# Editing a nanobody against a DUF6174 protein

The target is a DUF6174 domain-containing protein from Leptothrix ochracea.

Target sequence: MKPIHGWAFSTLLFLLTSCGGSAAPAVPPTTWPAVTDRASAGARWAALGIRSYRFTLHTTCFCLPEEDIVITVQSGSMVSAIYALSGQAVPASRVSTLVATSVEGLLALIDSAAARPAAVLNVTYHPSLGYPQSMYIDWVQNMADDEFGYTVVNLTML

Starting nanobody, numbered sequentially along the chain: QVQLVESGGGLVQPGGSLRLSCAASGFTLDDYSMAWFRQAPGKEREGVSWLAGFLGFATYVDSVKDRFTISRHNANNTVYLQMNMLKPEDTAIYYCAAREGLGGNILESKYKYWGQGTQVTVSS

A model of the two together, with the target as the first chain:
Amino acid sequence: MKPIHGWAFSTLLFLLTSCGGSAAPAVPPTTWPAVTDRASAGARWAALGIRSYRFTLHTTCFCLPEEDIVITVQSGSMVSAIYALSGQAVPASRVSTLVATSVEGLLALIDSAAARPAAVLNVTYHPSLGYPQSMYIDWVQNMADDEFGYTVVNLTML
Amino acid sequence: QVQLVESGGGLVQPGGSLRLSCAASGFTLDDYSMAWFRQAPGKEREGVSWLAGFLGFATYVDSVKDRFTISRHNANNTVYLQMNMLKPEDTAIYYCAAREGLGGNILESKYKYWGQGTQVTVSS
């Protein structure tokens, strides 16, 4: 002799129309802080989720001159490398010796350079997108002619 | 302590291929820049191909560009020169060379360590 109070559950179904999965923005909002260092650069580039883009790689060294190389990345992988002036495809043998074939490759290269302390390591980053715009390395302070550098020119999202 | 030993030279017909090897000991390839030089009979020694150490950046003289490939294989501490479409003009003693420094350098005088050379002869 105990009454169980079972009141019907009023199921008020709030149908919230969920917007379909939102992709991260292709460019950062203007309110994001500027990228200033390697840690913020990597975090920014990763957060933007940019997987398809094209950039031109300019290399400076005590080496033979080479045309700038235009690299196209689609879905996170390099799909072409061409010489900027001649328009010829970069041979596969040369591609295997490029300093990097993606922004992620350039970030990893900077990490590898920092882990083997050079006499000078200077890097600049795109303040909004976080990709490394330039790197300058002087490996041994008293060994002239051992400097190496690159510049990323004209990075364009695809 | 540091030693470089070339191998893989020989006689080959025009249009043929050879792969030269440079076995390095006394250092890790990642710590040095490597190069191939050659000296034809009666000529000054000239650079052929250069490989920056840590970065793996490679360059070639125009006369061998698209025909020759420098590479390195860290597992066996060996640098290779793959030579395709060989011409009589490629006939020379080929030398492997190494320098301290990771950025590379095209100047012969910057290379401290040298192998003994391997003969490549391209003739019919």

All structures and binding effects here are computed estimates that only experiments could confirm.

## CDR3 and the neighbouring CDR2 contacts

The first round, Leu55→Val/Gly104→Met, is flagged for a predicted loss of affinity. In the starting binder, Leu55 of CDR2 rests against target Leu109, Trp139 and Phe148, while Gly104 of CDR3 only grazes target Phe62, Asp145 and Asp146. The variant cannot be placed reliably, so contacts do not explain the loss. The starting design remains the incumbent.

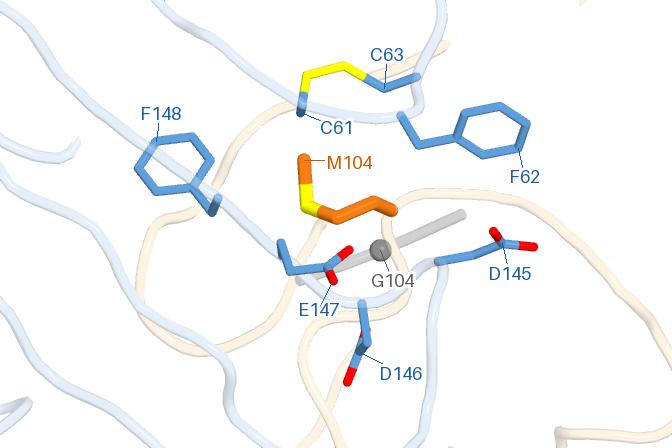
Gly104→Met near target Phe62, Cys63, Asp145 and Asp146, with the old side chain gray, the new one orange and target residues blue. In every panel, a dashed line is a polar contact in that particular model; the text follows the consensus of the predictions, so the two can differ.

With Gly104→Met/Asn105→Ser, the binder is predicted to grip the target better, and it becomes the incumbent. Met104 packs against target Cys63, while Ser105 gives up the asparagine's hydrogen bond to the backbone of target Asp145. Elsewhere, binder Asp30 gains a salt bridge to target Arg116 and binder Ala58 a backbone hydrogen bond to target Arg94, though binder Arg99 loses its bridge to target Asp146. The added nonpolar contact may help, but neither edit can take the credit alone.

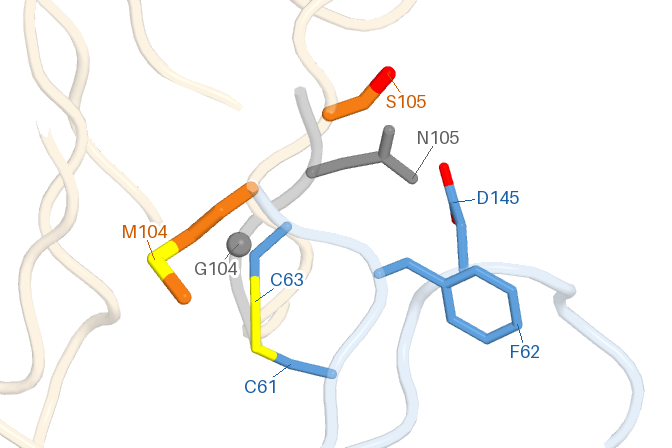
Gly104→Met/Asn105→Ser beside target Cys61, Phe62, Cys63 and Asp145.

Thr59→Lys/Leu102→Arg seems to diminish predicted affinity sharply, and is dropped. Binder Thr59 in CDR2 only brushes target Cys63 and Leu64, whereas Leu102 in CDR3 lies against target Ile137 and Trp139 and makes a backbone hydrogen bond to Asp146. No dependable pose emerges. A charge on that nonpolar patch could be costly, although the lysine may contribute.

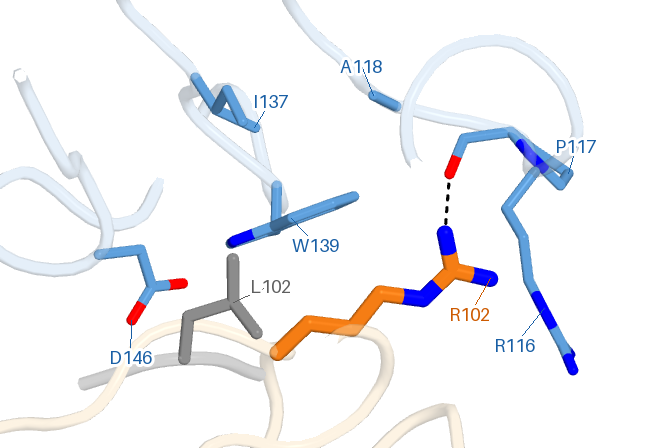
Leu102→Arg with target Arg116, Ile137, Trp139 and Asp146.

Engineered into the incumbent, Leu102→Asn greatly loosens modelled binding and is not kept. The variant's placement is uncertain, but this round isolates the position. Asparagine is close to leucine in size yet polar, which suggests that target Ile137 and Trp139 need a hydrophobic partner.

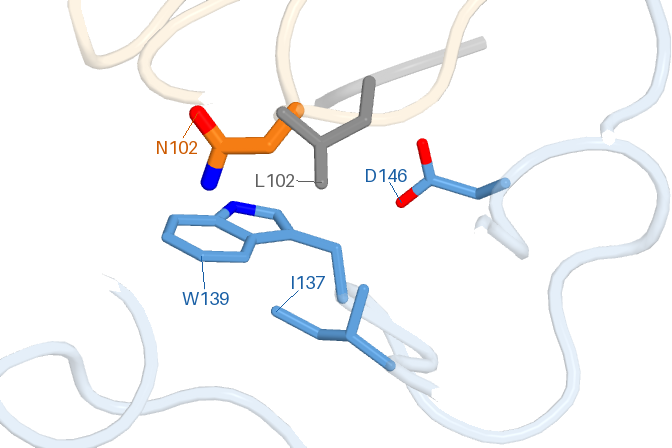
Leu102→Asn laid onto the incumbent's pose, with target Ile137, Trp139 and Asp146.

## The helical face and the acidic loop

Consider Trp50→Tyr/Phe54→Leu in CDR2. Relative to the incumbent, computed affinity is much lower, and the pair is discarded. Tyr50 still meets target Leu64, as the tryptophan does. Phe54, however, spans target Leu109, Ser112, Ala113, Arg116, Ile137 and Trp139, and Leu54 retains only Arg116. Binder Leu55 takes over part of that surface, but the links from binder Asp30 to target Arg116 and from binder Ala58 to target Arg94 disappear. Losing the broad ring at 54 is the likelier cause.

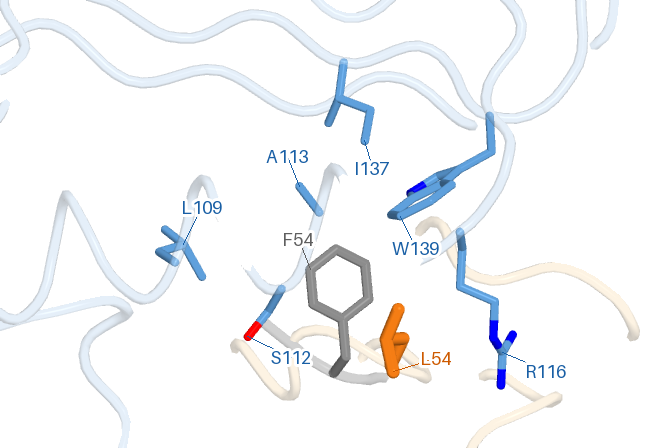
Phe54→Leu among target Leu109, Ser112, Ala113, Arg116, Ile137 and Trp139.

Arg99→Lys is flagged for a large predicted loss of affinity, so the incumbent stands. This CDR3 arginine forms a salt bridge with target Asp145, and the lysine variant has no trustworthy pose. Since the charge is conserved, arginine's reach or its forked hydrogen-bonding group probably matters.

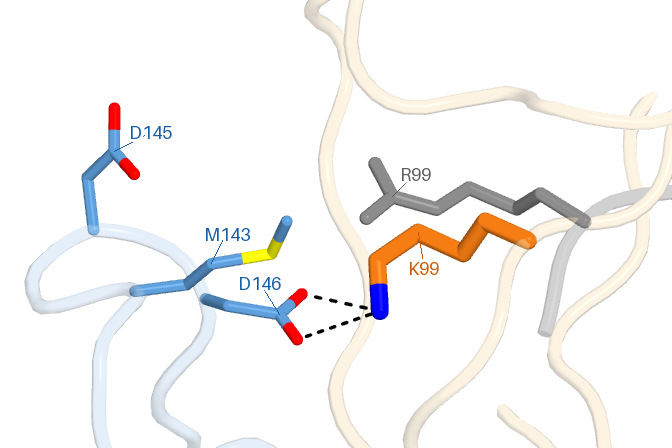
Arg99→Lys near target Met143, Asp145 and Asp146.

With Gly103→Phe, the binder is expected to grip far worse, and glycine stays. In the incumbent, this CDR3 residue hydrogen-bonds through its backbone to target Asp146. The variant's contacts cannot be read with confidence, but a bulky ring could crowd that close approach or disfavor a turn that glycine allows.

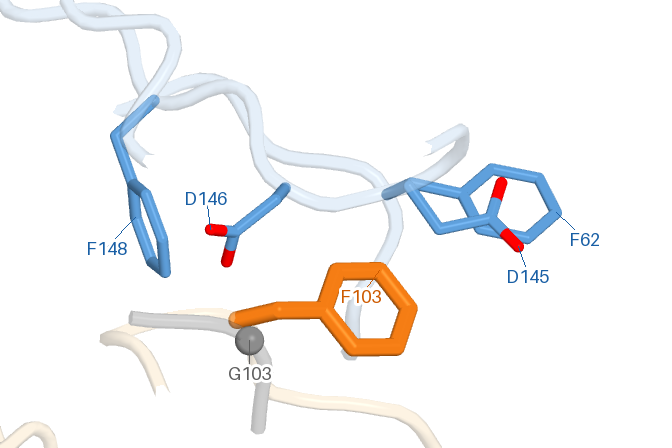
Gly103→Phe beside target Phe62, Asp145, Asp146 and Phe148.

Glu100→Pro/Gly101→Phe appears to cut computed affinity severely, and is set aside. Both original CDR3 residues skim target Asp146, and Gly101 also grazes Trp139. With so little contact to lose and no settled pose for the variant, the contacts offer no explanation. Adding a proline while removing a glycine may distort the loop.

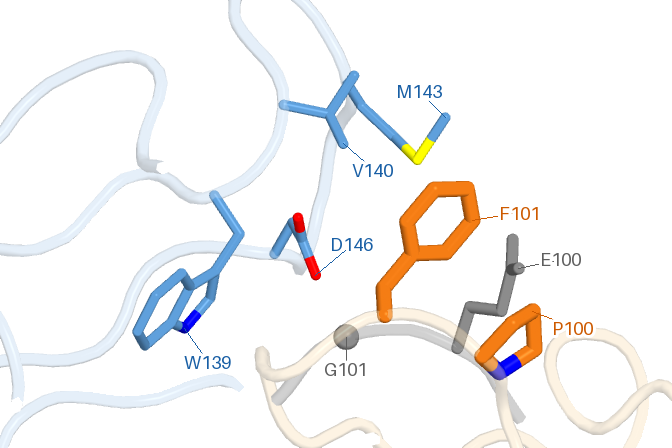
Glu100→Pro/Gly101→Phe with target Trp139, Val140, Met143 and Asp146.

Built into the incumbent, Phe54→Ile/Ser105→Asp loosens predicted binding a great deal and is rejected. No reliable complex results. Isoleucine may cover the target helix and Trp139 less well than the ring does, and aspartate puts a negative charge where binder Ser105 lightly touches target Phe62 and Asp145. Either could hurt.

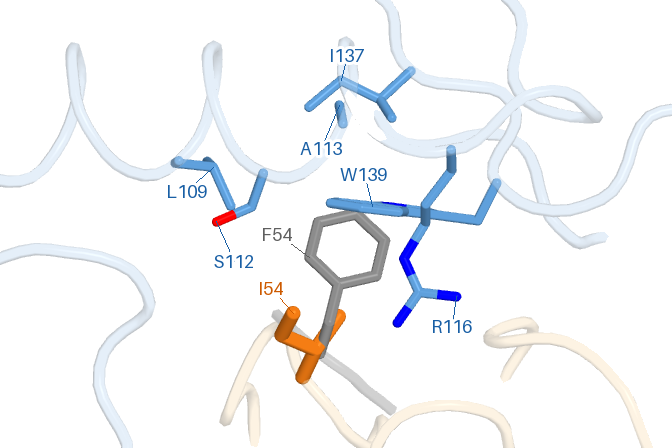
Phe54→Ile among target Leu109, Ser112, Ala113, Arg116, Ile137 and Trp139.

Take Arg99→Lys/Ser105→Asp next. Modelled affinity falls far below the incumbent's, and neither edit is retained. Both original residues lie by target Asp145, and the new arrangement is unresolved. Because Lys99 alone already gives a large loss, this round cannot tell us whether Asp105 is harmful.

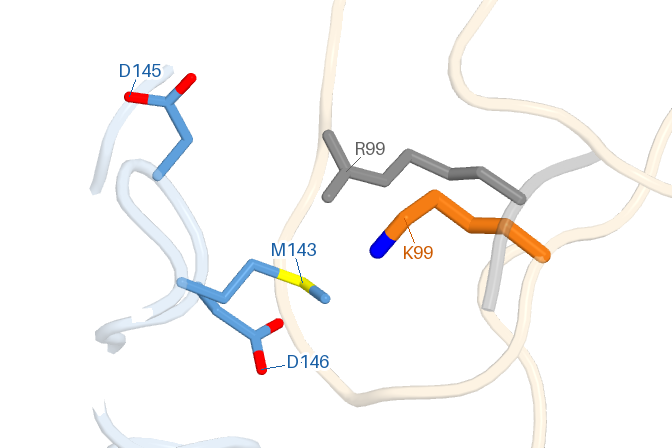
The Arg99→Lys edit of this pair, with target Met143, Asp145 and Asp146.

## The surfaces around target Phe148 and Trp139

Leu55→Ala/Phe57→Leu draws a flag for a steep predicted drop in affinity, leaving the incumbent in place. Binder Leu55 contacts target Leu109 and Phe148, and binder Phe57 sits against target Thr59, Val99 and Phe148. The variant finds no convincing pose, perhaps because shrinking both side chains leaves this largely hydrophobic surface poorly covered.

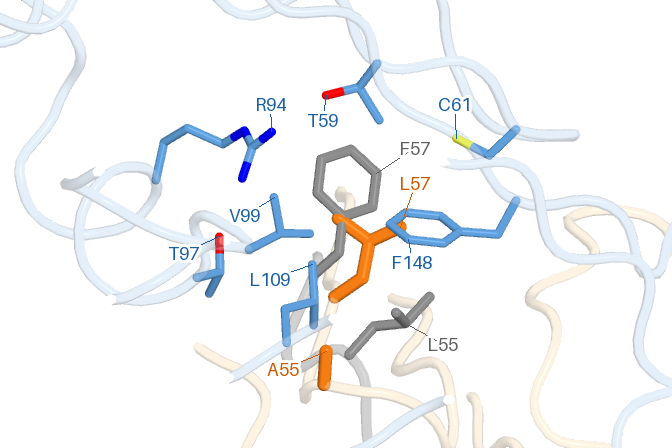
Leu55→Ala/Phe57→Leu near target Thr59, Val99, Leu109 and Phe148.

With Ala58→Pro/Gly101→Leu, the computed grip is much weaker, and the pair goes no further. Ala58 in CDR2 touches target Thr97 and uses its backbone to hydrogen-bond with target Arg94 and the Thr97 main chain. Proline lacks an amide hydrogen and could upset that pairing, while leucine might strain CDR3 near target Trp139. Without a secure pose, both remain conjecture.

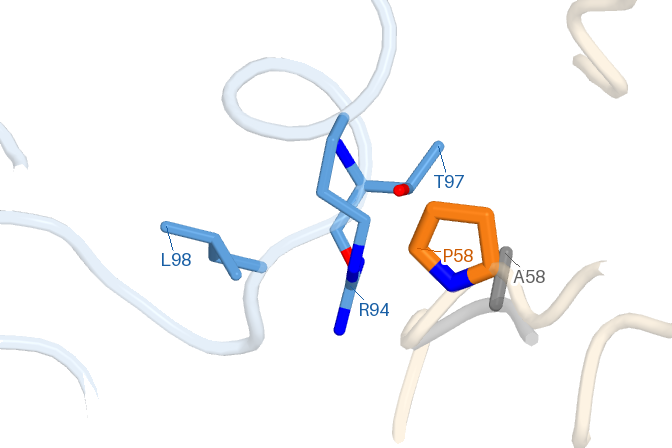
Ala58→Pro laid onto the incumbent's pose, with target Arg94, Thr97 and Leu98.

Phe57→Tyr/Glu100→Tyr seems to enhance predicted affinity, and this variant becomes the incumbent. Tyr57 keeps the ring's contacts with target Thr59, Val99 and Phe148, adds Leu98, and hydrogen-bonds to Glu66 and Arg94. Where Glu100 barely reaches the like-charged target Asp146, Tyr100 lies against target Trp139 and Val140 and hydrogen-bonds to the tryptophan. Binder Met104 also picks up target Cys61 and Phe148. Both tyrosines plausibly help by combining packing with polar bonds, though their shares cannot be separated.

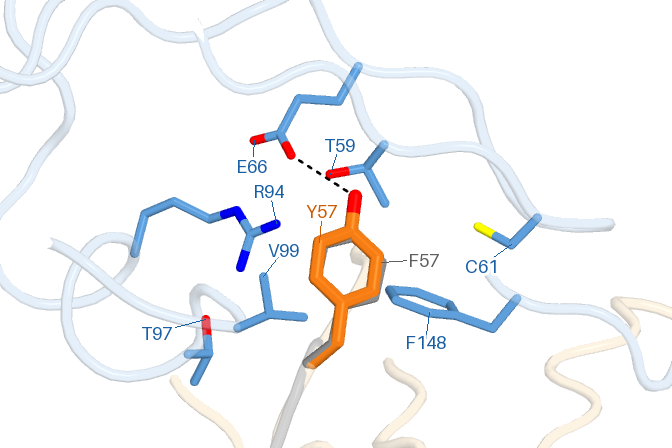
Phe57→Tyr with target Thr59, Glu66, Arg94, Val99 and Phe148.

Introduced alone into this incumbent, Leu55→Val tightens modelled binding and is carried forward. Valine touches the same target residues as leucine, Leu109 and Phe148, so the gain may come from its neighbours settling differently. Binder Tyr57 now reaches target Cys61, binder Leu102 reaches target Phe148, and binder Met104 trades its Phe148 contact for a main-chain hydrogen bond with target Phe62. Val55 with Met104 fares worse in the first round, without Ser105 and the two tyrosines, so its value appears to depend on context.

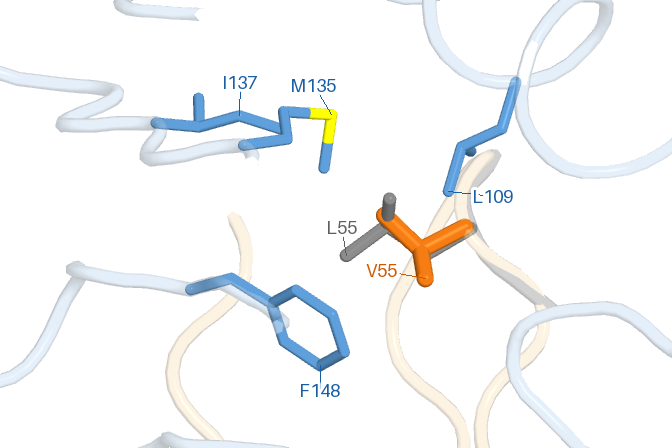
Leu55→Val beside target Leu109, Met135, Ile137 and Phe148.

Consider Asp31→Glu/Val55→Pro. Predicted affinity is greatly lowered relative to the incumbent, which stays. Asp31 in CDR1 forms a salt bridge with target Arg116 and touches Trp139, but the longer Glu31 holds no steady contact. Pro55 keeps target Leu109 and Phe148 and adds Val99, yet binder Phe54 loses target Ile137, and binder Tyr57 loses target Thr59 and its bond to Glu66. The missing salt bridge, a reshaped CDR2, or both could be responsible.

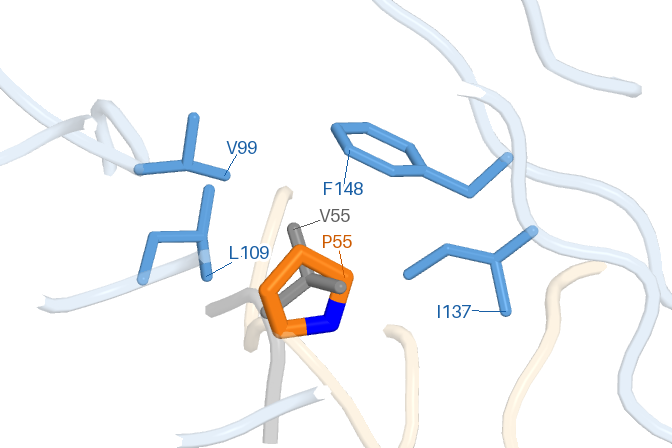
Val55→Pro with target Val99, Leu109, Ile137 and Phe148.

## The whole interface

The best design carries Leu55→Val/Phe57→Tyr/Glu100→Tyr/Gly104→Met/Asn105→Ser. It is predicted to bind far better than the start, with a confidently modelled interface.

Final sequence: QVQLVESGGGLVQPGGSLRLSCAASGFTLDDYSMAWFRQAPGKEREGVSWLAGFVGYATYVDSVKDRFTISRHNANNTVYLQMNMLKPEDTAIYYCAARYGLGMSILESKYKYWGQGTQVTVSS

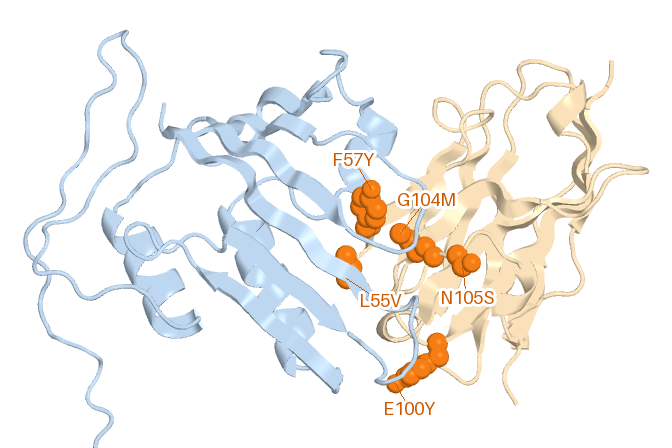
The final complex, with the target pale blue, the binder pale orange and side chains that differ from the start as orange spheres.

The predictions favor a hydrophobic centre with polar anchors around it. In CDR2, that means Phe54 across the target helix and Trp139, a compact valine at 55 against target Leu109 and Phe148 in this background, and Tyr57 offering both a ring and a hydrogen bond to target Glu66. In CDR3, they favor nonpolar Leu102 on target Ile137 and Trp139, Tyr100 by target Trp139 and Val140, and Met104 on target Cys63 with serine next to it. The tyrosines, methionine and serine are supported only as paired edits.

The anchors to preserve are binder Asp30 and Asp31 against target Arg116, binder Arg99 and Lys110 against target Asp145, and the backbone hydrogen bonds of binder residues 58 and 102 to 104. Single edits argue against a polar residue at binder position 102, lysine at 99 and bulk at 103. Less directly, paired edits argue against losing the rings at 54 and 57, enlarging Gly101, lengthening Asp31, or putting proline at 55, 58 or 100.